Reshaping a minibinder against a DUF2501 protein

The starting design was a helical minibinder of 89 residues, resting against a largely helical surface of a DUF2501 domain-containing protein from the Brucella/Ochrobactrum group. All structures and binding outcomes described here were computed, not measured.

Target sequence: MKNAGICAFILASATAGSAMAQGQATQQMTPEALYKAAQNQLGIVEYCKDKGFATQEDIDSQQSIMKIMQAPADKSGLEEAQAAGKKGVVQSMGQETDVEDYAKTSGKSVEPFCQQITSAIKQAAAQLPK

Starting binder: MSKFEKIKKKFEKLLKALAKGYSKDQKEAYNEFNELIKELEKAKDIKELKKAIKEAIKKIEKKAAKNIEYFPIEFILAVILVVIEKEEK

Structure prediction before any mutation:
């Protein structure tokens, strides 16, 4: 049947050749970058819960882990990072991967990835100060 | 017996437990856990341990860009680093 939007696929063309590099890699592991990645992972856990592969306890654990991290004073971009995660998009240090696209290309489902994320959250939460 | 040795053993145990969640079909990620544990064994003090973790995060971040199976490894290393920094205080 006929359908509009056939060719509206937007490939994110990342020309990452920024001239902003000060003789260092363009990515830096800062408290702000780590917190933003953790915010994205909170969204990923919510995505996994919606798929039936995580629980509310996993969400609560991720939030608890984030409490020991240094939240940035500038909160711009945090809500967007979580929203991307809720759609199954992993964002880490300027890289972006759609979990379902990855699973499809690799011949896997999303379930093993969700299980590995929740396992990491459980193990990390066990290390939090009491 | 030392505070450093207790911290190192705790993180080795954590990484081994996380590795059990990976299947043998995820050979690259599974082997990375083993290599990480071996690198942590070489650290002789908290400074070396922190340095080893930071270097591992950079290496894993590059791998995670091409294979999201490394993303949980990157996450757990970042948490370990935060915990270590809090325990130094």
């Amino acid at each position: 049947m006929k359908n509009a939007g056939i060719c509206a696929f937007i490939l994110a063309s990342a020309t990452a050749g920024s001239a902003m590099a000060q003789g260092q890699a363009t990515q830096q592991m800062t408290p702000e970058a780590l917190y933003k990645a953790a915010q994205n992972q909170l969204g990923i856990v919510e995505y996994c819960k919606d798929k039936g592969f995580a629980t509310q306890e996993d969400i609560d654990s991720q939030q608890s882990i984030m409490k020991i991290m240094q939240a940035p004073a500038d909160k711009s971009g945090l809500e967007e990072a979580q929203a991307a995660g809720k759609k199954g998009v992993v964002q880490s240090m300027g890289q972006e991967t759609d979990v379902e696209d990855y699973a499809k290309t690799s011949g896997k489902s999303v379930e093993p990835f969700c299980q590995q994320i929740t396992s990491a959250i459980k193990q990390a939460a066990a290390q939090l100060p009491k | 017996m030392s505070k450093f040795e207790k911290i190192k053993k705790k993180f080795e145990k954590l990484l081994k437990a996380l590795a059990k969640g990976y299947s043998k079909d995820q050979k690259e990620a599974y082997n990375e856990f083993n290599e990480l544990i071996k690198e942590l064994e070489k650290a002789k003090d908290i400074k070396e341990l922190k340095k080893a973790i930071k270097e591992a995060i950079k290496k894993i971040e590059k791998k995670a860009a091409k294979n999201i199976e490394y993303f949980p490894i990157e996450f757990i290393l970042a948490v370990i680093l935060v915990v270590i920094e809090k325990e130094e205080k």

The binder's fourth helix ran through the middle of the interface. Its Ile68 sat among the target's Thr97, Val99, Tyr102 and Phe113, while its Phe71, Pro72 and Phe75 covered the area around target Gln41, Ile117 and Ala120. Alongside, the first helix followed the target from Gln116 to Gln127, and the third reached target Met29, Met93 and Gln95. Each candidate was made from the best design so far, the incumbent, and compared with it.

The first candidate changed phenylalanine 75 to tyrosine and valine 83 to isoleucine, and was predicted to improve binding. The binder shifted, with Tyr75 hydrogen bonding to target Gln62 and Ile83, farther along the fourth helix, reaching target Gln127 and Leu128. Either could have been responsible, and both were carried forward.

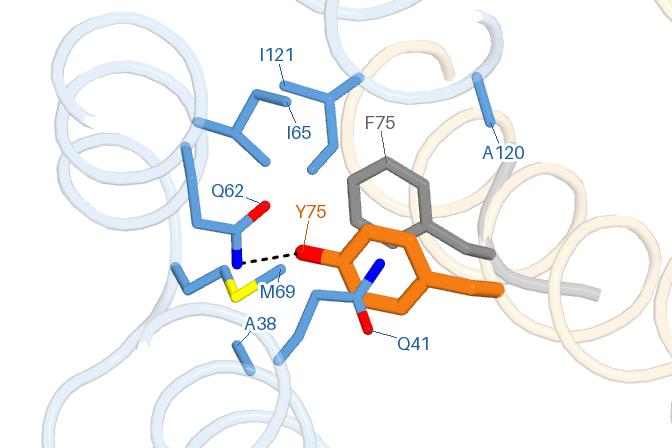
Phenylalanine 75 to tyrosine is shown near Gln41 and Gln62, with the old side chain gray, the new one orange and target residues blue. Only one of the repeated predictions is pictured each time, with dashes for its possible hydrogen bonds; a bond that most other predictions lack is treated as absent in the text.

Changing leucine 14 to histidine strengthened the modelled interaction. This first-helix leucine had rested against target Gln123 and Gln127. In a shifted pose, histidine kept the Gln127 contact and hydrogen bonded to Gln123, suggesting that a polar ring suited these amides. His14 joined the incumbent.

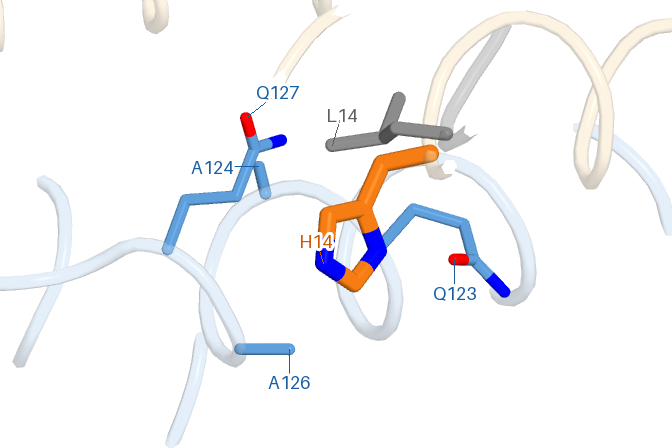
Leucine 14 to histidine is shown beside target Gln123 and Gln127.

Alanine 64 to histidine left the prediction about the same. Neither residue made a lasting contact with the target from this third-helix position, and alanine stayed.

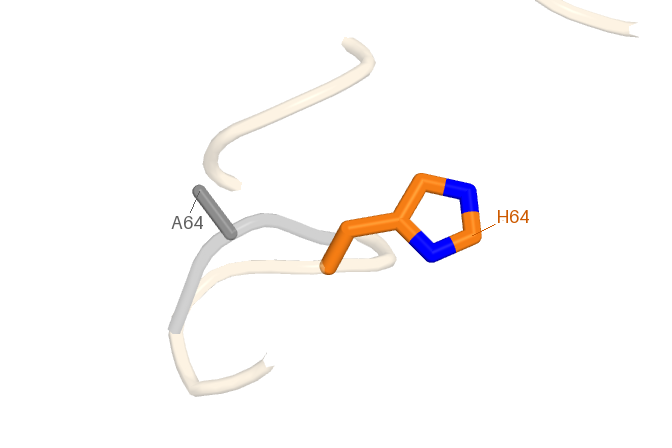
Alanine 64 to histidine is overlaid on the new pose, with no target residue close enough to draw.

Histidine 14 to glutamate was disfavored by the calculation. Glutamate still touched both target glutamines, but its hydrogen bond went to Gln127, and binder Ala17 lost contact with Gln123. The choice of hydrogen bond partner seemed to matter.

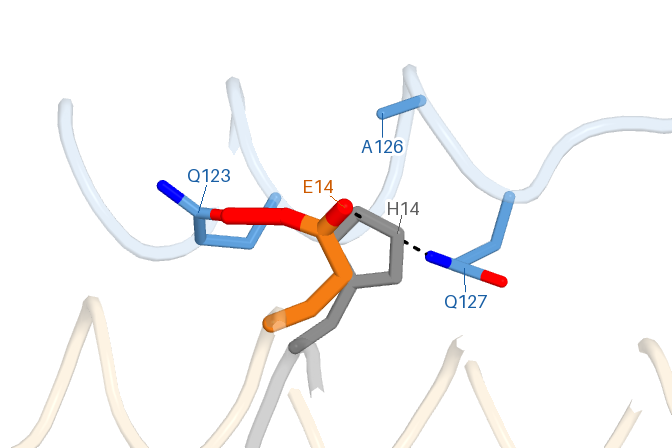
Histidine 14 to glutamate appears with target Gln123, Ala126 and Gln127.

Isoleucine 68 to lysine came out far behind in the prediction. At the start of the binder's fourth helix, lysine hydrogen bonded to target Thr97 and stayed against Tyr102, but gave up Val99 and Phe113. A charged, flexible chain was probably a poor replacement for branched hydrocarbon in this mostly nonpolar patch.

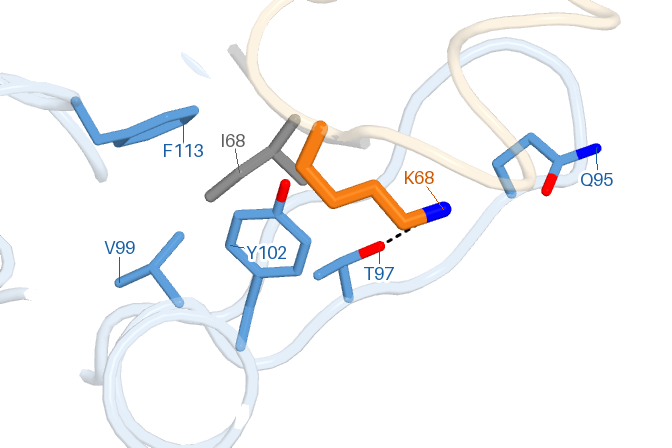
Isoleucine 68 to lysine is drawn among target Thr97, Val99, Tyr102 and Phe113.

Together, isoleucine 68 to arginine and isoleucine 76 to leucine were predicted to impair binding. Arginine left target Val99, Tyr102 and Phe113 and hydrogen bonded to Ser92 and Thr97, while binder Glu69 lost its salt bridge to target Lys108. Leu76 kept target Gln123 and added Ala124. The lost nonpolar contacts echoed the lysine result, though neither substitution was tested alone.

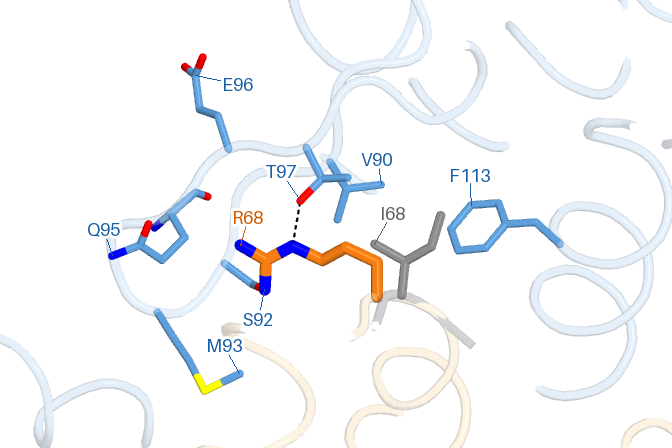
Isoleucine 68 to arginine is shown with target Ser92, Gln95, Thr97 and Phe113.

Shortening glutamate 69 to aspartate made little difference to the calculation. This fourth-helix residue kept its salt bridge to target Lys108 but lost its contact with Tyr102, including a hydrogen bond. The incumbent retained glutamate.

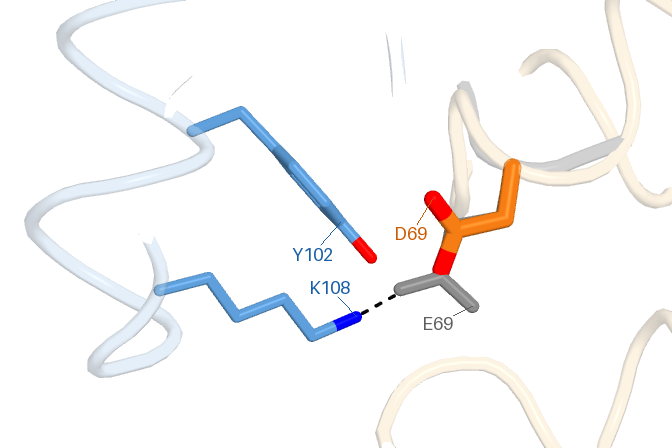
Glutamate 69 to aspartate appears beside target Tyr102 and Lys108.

With glutamate 61 to isoleucine, the modelled interaction became much weaker. Both residues touched target Met93 from the third helix, so the local contact did not explain it. The binder shifted, however, and its first helix lost hydrogen bonds to target Gln123 and Gln116, which may have been the cost.

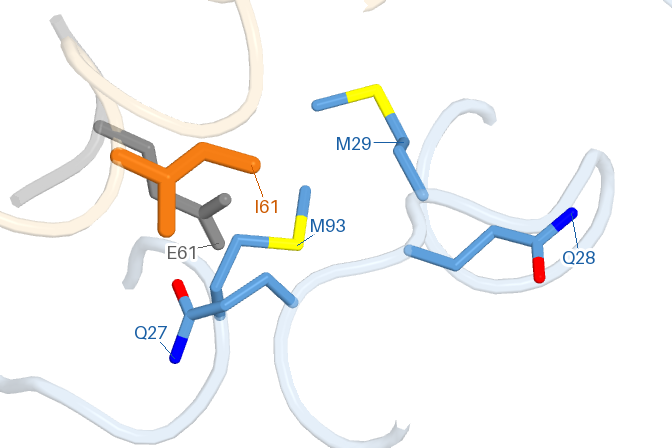
Glutamate 61 to isoleucine is drawn near target Met29 and Met93.

Tyrosine 75 to methionine came out roughly level and was not kept. Methionine stayed against target Gln41, trading Ile65, Ile121 and the Gln62 hydrogen bond for Ala37 and Ala38. That bond appeared dispensable when another sizeable side chain occupied the site.

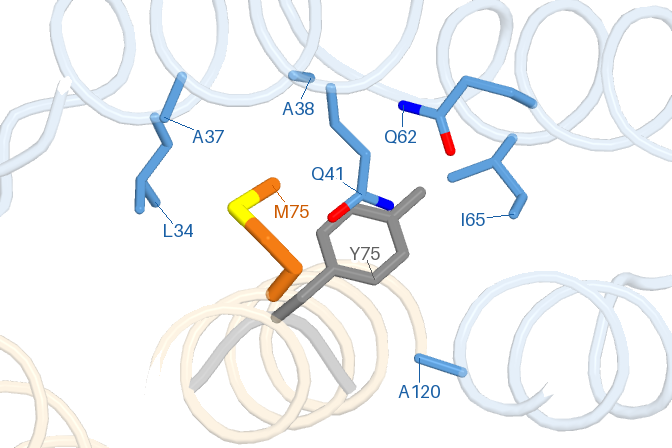
Tyrosine 75 to methionine is shown among target Ala37, Ala38, Gln41 and Gln62.

The calculation was similarly indifferent to glutamate 69 to serine, so glutamate remained. Serine only grazed target Gln116, losing both Tyr102 and the Lys108 salt bridge. The charge pair seemed to add little, as often happens where water competes for the charges.

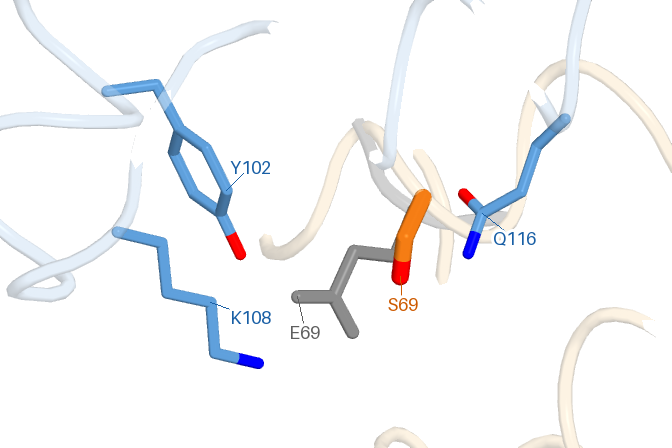
Glutamate 69 to serine appears with target Tyr102, Lys108 and Gln116.

Histidine 14 to phenylalanine was strongly disfavored in the prediction. The new ring lay against target Gln123, Ala124 and Gln127 but could not make histidine's hydrogen bond, and binder Ala17 and Ile76 both lost Gln123. Nonpolar bulk apparently could not replace that polar link.

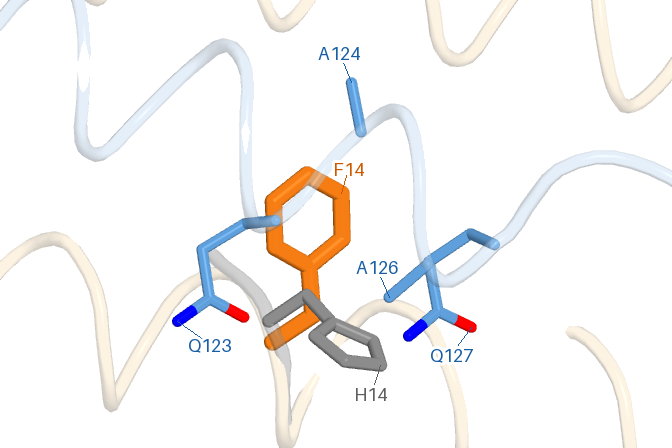
Histidine 14 to phenylalanine is drawn beside target Gln123, Ala124 and Gln127.

Enlarging leucine 18 to phenylalanine left predicted binding essentially unchanged. This first-helix position kept target Ser119 and Ala120 and added Gln116, partly through a backbone hydrogen bond. Binder Gly21 and Gln26 lost their own bonds to Gln116, perhaps cancelling the gain. Leucine stayed.

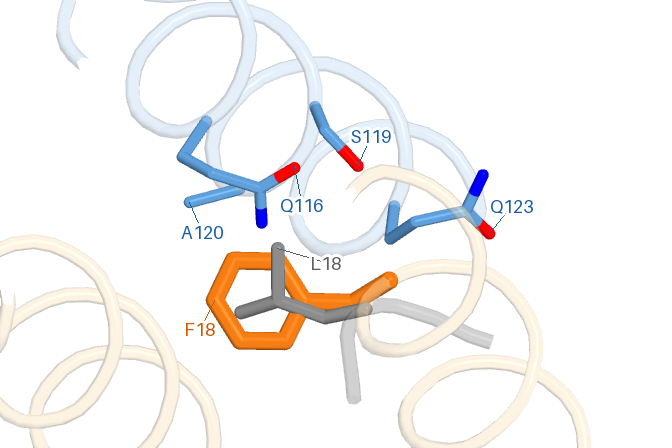
Leucine 18 to phenylalanine is shown with target Gln116, Ser119 and Ala120.

Phenylalanine 71 to glutamine came out ahead in the prediction. From the fourth helix, the ring had touched target Gln41, Val90, Ser92, Phe113 and Ile117. Glutamine replaced all that with a hydrogen bond to Gln41. Pairing the target's amide may have been worth more than covering it with a ring, and this candidate became the incumbent.

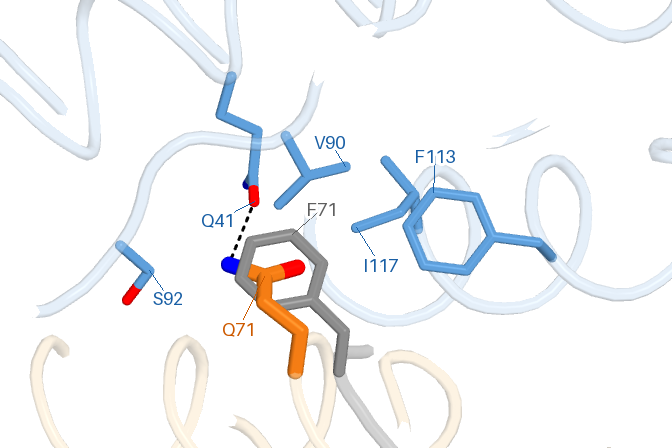
Phenylalanine 71 to glutamine appears among target Gln41, Val90, Ser92, Phe113 and Ile117.

Combining tyrosine 22 to tryptophan with glutamate 69 to proline was predicted to impair binding severely. On the first helix, Trp22 touched target Gln116 as tyrosine had. Pro69 still met target Tyr102 but lost the hydrogen bond and the Lys108 salt bridge. Serine had shed those harmlessly, so proline's backbone constraints or tryptophan's bulk seemed likelier causes, though the two could not be separated.

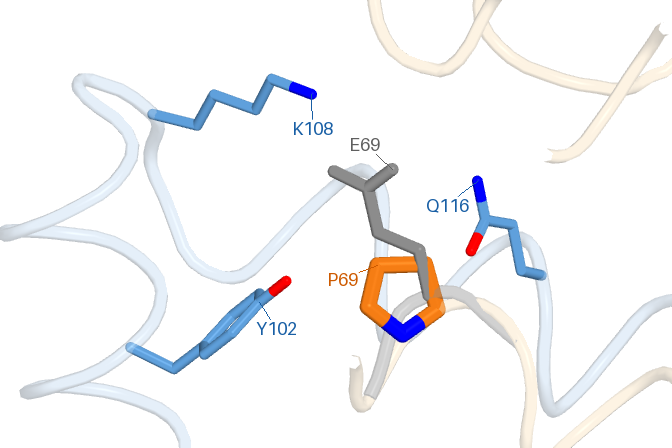
Glutamate 69 to proline is drawn near target Tyr102, Lys108 and Gln116.

Glutamate 74 to valine was neither favored nor disfavored by the calculation, and was set aside. This fourth-helix glutamate had only brushed target Met29 and Met93, and valine just skimmed Met29, so there was probably little to lose.

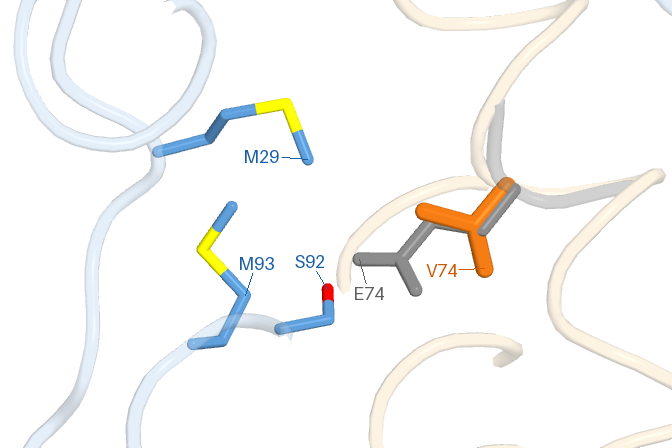
Glutamate 74 to valine is shown with target Met29, Ser92 and Met93.

Proline 72 to phenylalanine greatly weakened the modelled interaction. Proline had nestled against target Phe113, Gln116 and Ile117, and the larger ring exchanged Phe113 for Ala120. The pose moved, and binder Ile68 lost target Val99, suggesting that this part of the fourth helix had little room to spare.

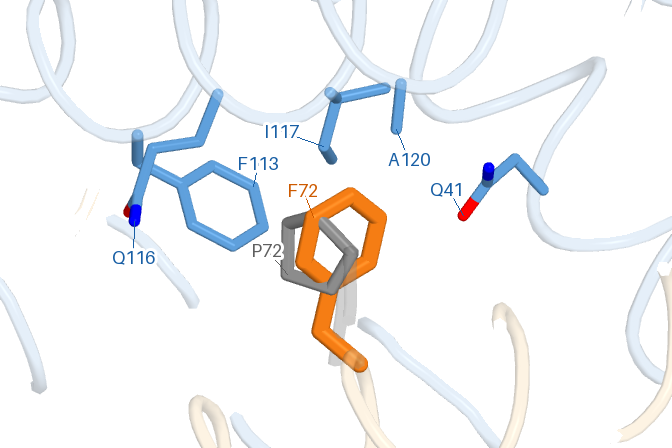
Proline 72 to phenylalanine appears beside target Phe113, Gln116, Ile117 and Ala120.

A candidate pairing histidine 14 to leucine with tyrosine 22 to tryptophan fell far behind in the prediction. In a shifted pose, Leu14 touched target Gln123, Ala124 and Gln127 without the hydrogen bond, while Trp22 stayed on Gln116. Undoing the earlier gain at position 14 probably contributed, but tryptophan's share remained unknown.

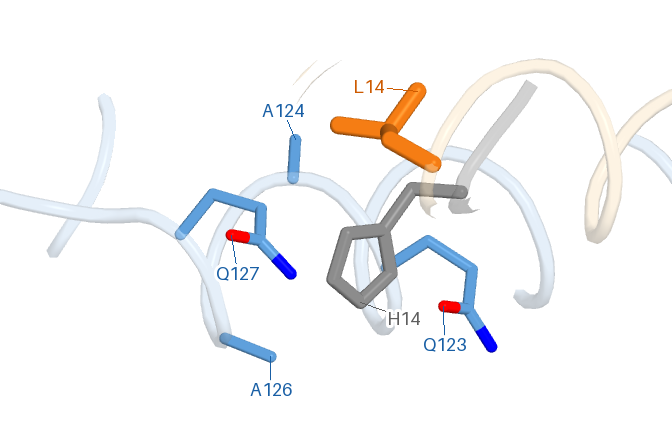
Histidine 14 to leucine is drawn with target Gln123, Ala124 and Gln127.

Predicted binding held steady with valine 82 to leucine. Near the end of the fourth helix, the side chain swapped the target's Ile68 for its Leu34 and Met69, seemingly an even trade of nonpolar partners. Valine was retained.

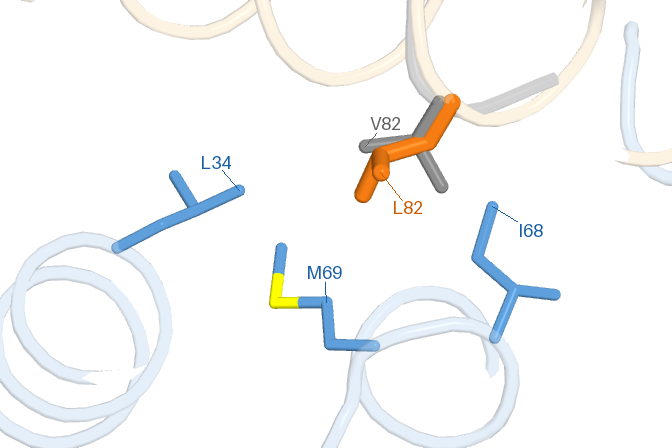
Valine 82 to leucine is shown near target Leu34, Ile68 and Met69.

The calculation heavily disfavored tyrosine 22 to glutamate. Tyrosine had leaned on target Gln116, whereas glutamate found no stable partner on the target. Binder Gly21 and His14 also lost their original hydrogen bonds, although His14 found the backbone of target Gln123. The tyrosine may have helped seat the whole first helix.

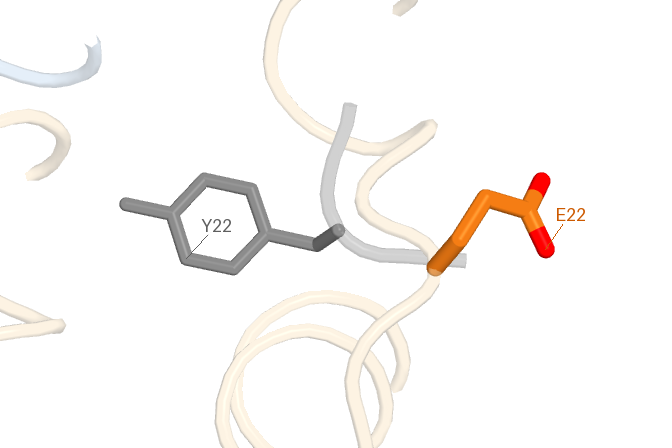
Tyrosine 22 to glutamate is overlaid on the new pose, with no target residue near enough to draw.

The best design overall carried four substitutions: leucine 14 to histidine, phenylalanine 71 to glutamine, phenylalanine 75 to tyrosine and valine 83 to isoleucine. It came out far ahead of the start in the prediction, with a confidently modelled interface.

Final binder: MSKFEKIKKKFEKHLKALAKGYSKDQKEAYNEFNELIKELEKAKDIKELKKAIKEAIKKIEKKAAKNIEYQPIEYILAVILVIIEKEEK

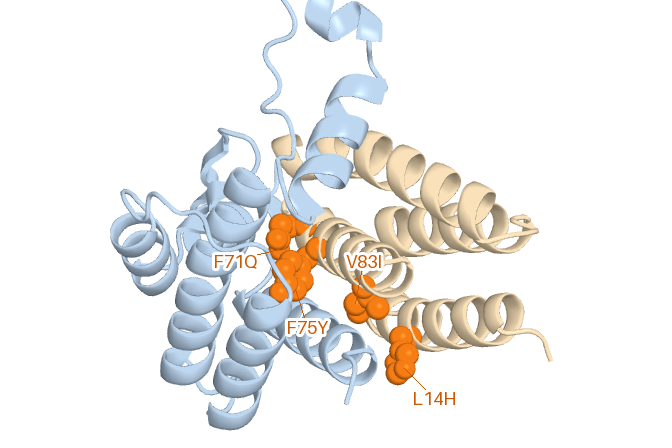
The final complex shows the target in pale blue and the binder in pale orange, with side chains that differ from the start as orange spheres.

Against this target, the predictions favored a binder that offered polar partners to particular glutamines and compact hydrophobic side chains to the nonpolar patches. The preferred polar residues were His14 for target Gln123 and Gln71 for target Gln41. The nonpolar anchors appeared to be binder Ile68, against target Val99, Tyr102 and Phe113, and Pro72, against Phe113 and Ile117. Binder Tyr22 beside target Gln116 was also worth keeping, as was binder Glu61, for less obvious reasons. Tyr75 and Ile83 were favored as a pair, with methionine serving about equally at 75.

Binder positions 18, 64, 74 and 82 tolerated the substitutions tried, and 69 accepted aspartate or serine. The calculations argued against long positive side chains at 68, a bulky ring at 72, glutamate at 22, isoleucine at 61, and replacements at 14 that gave up the hydrogen bond to target Gln123.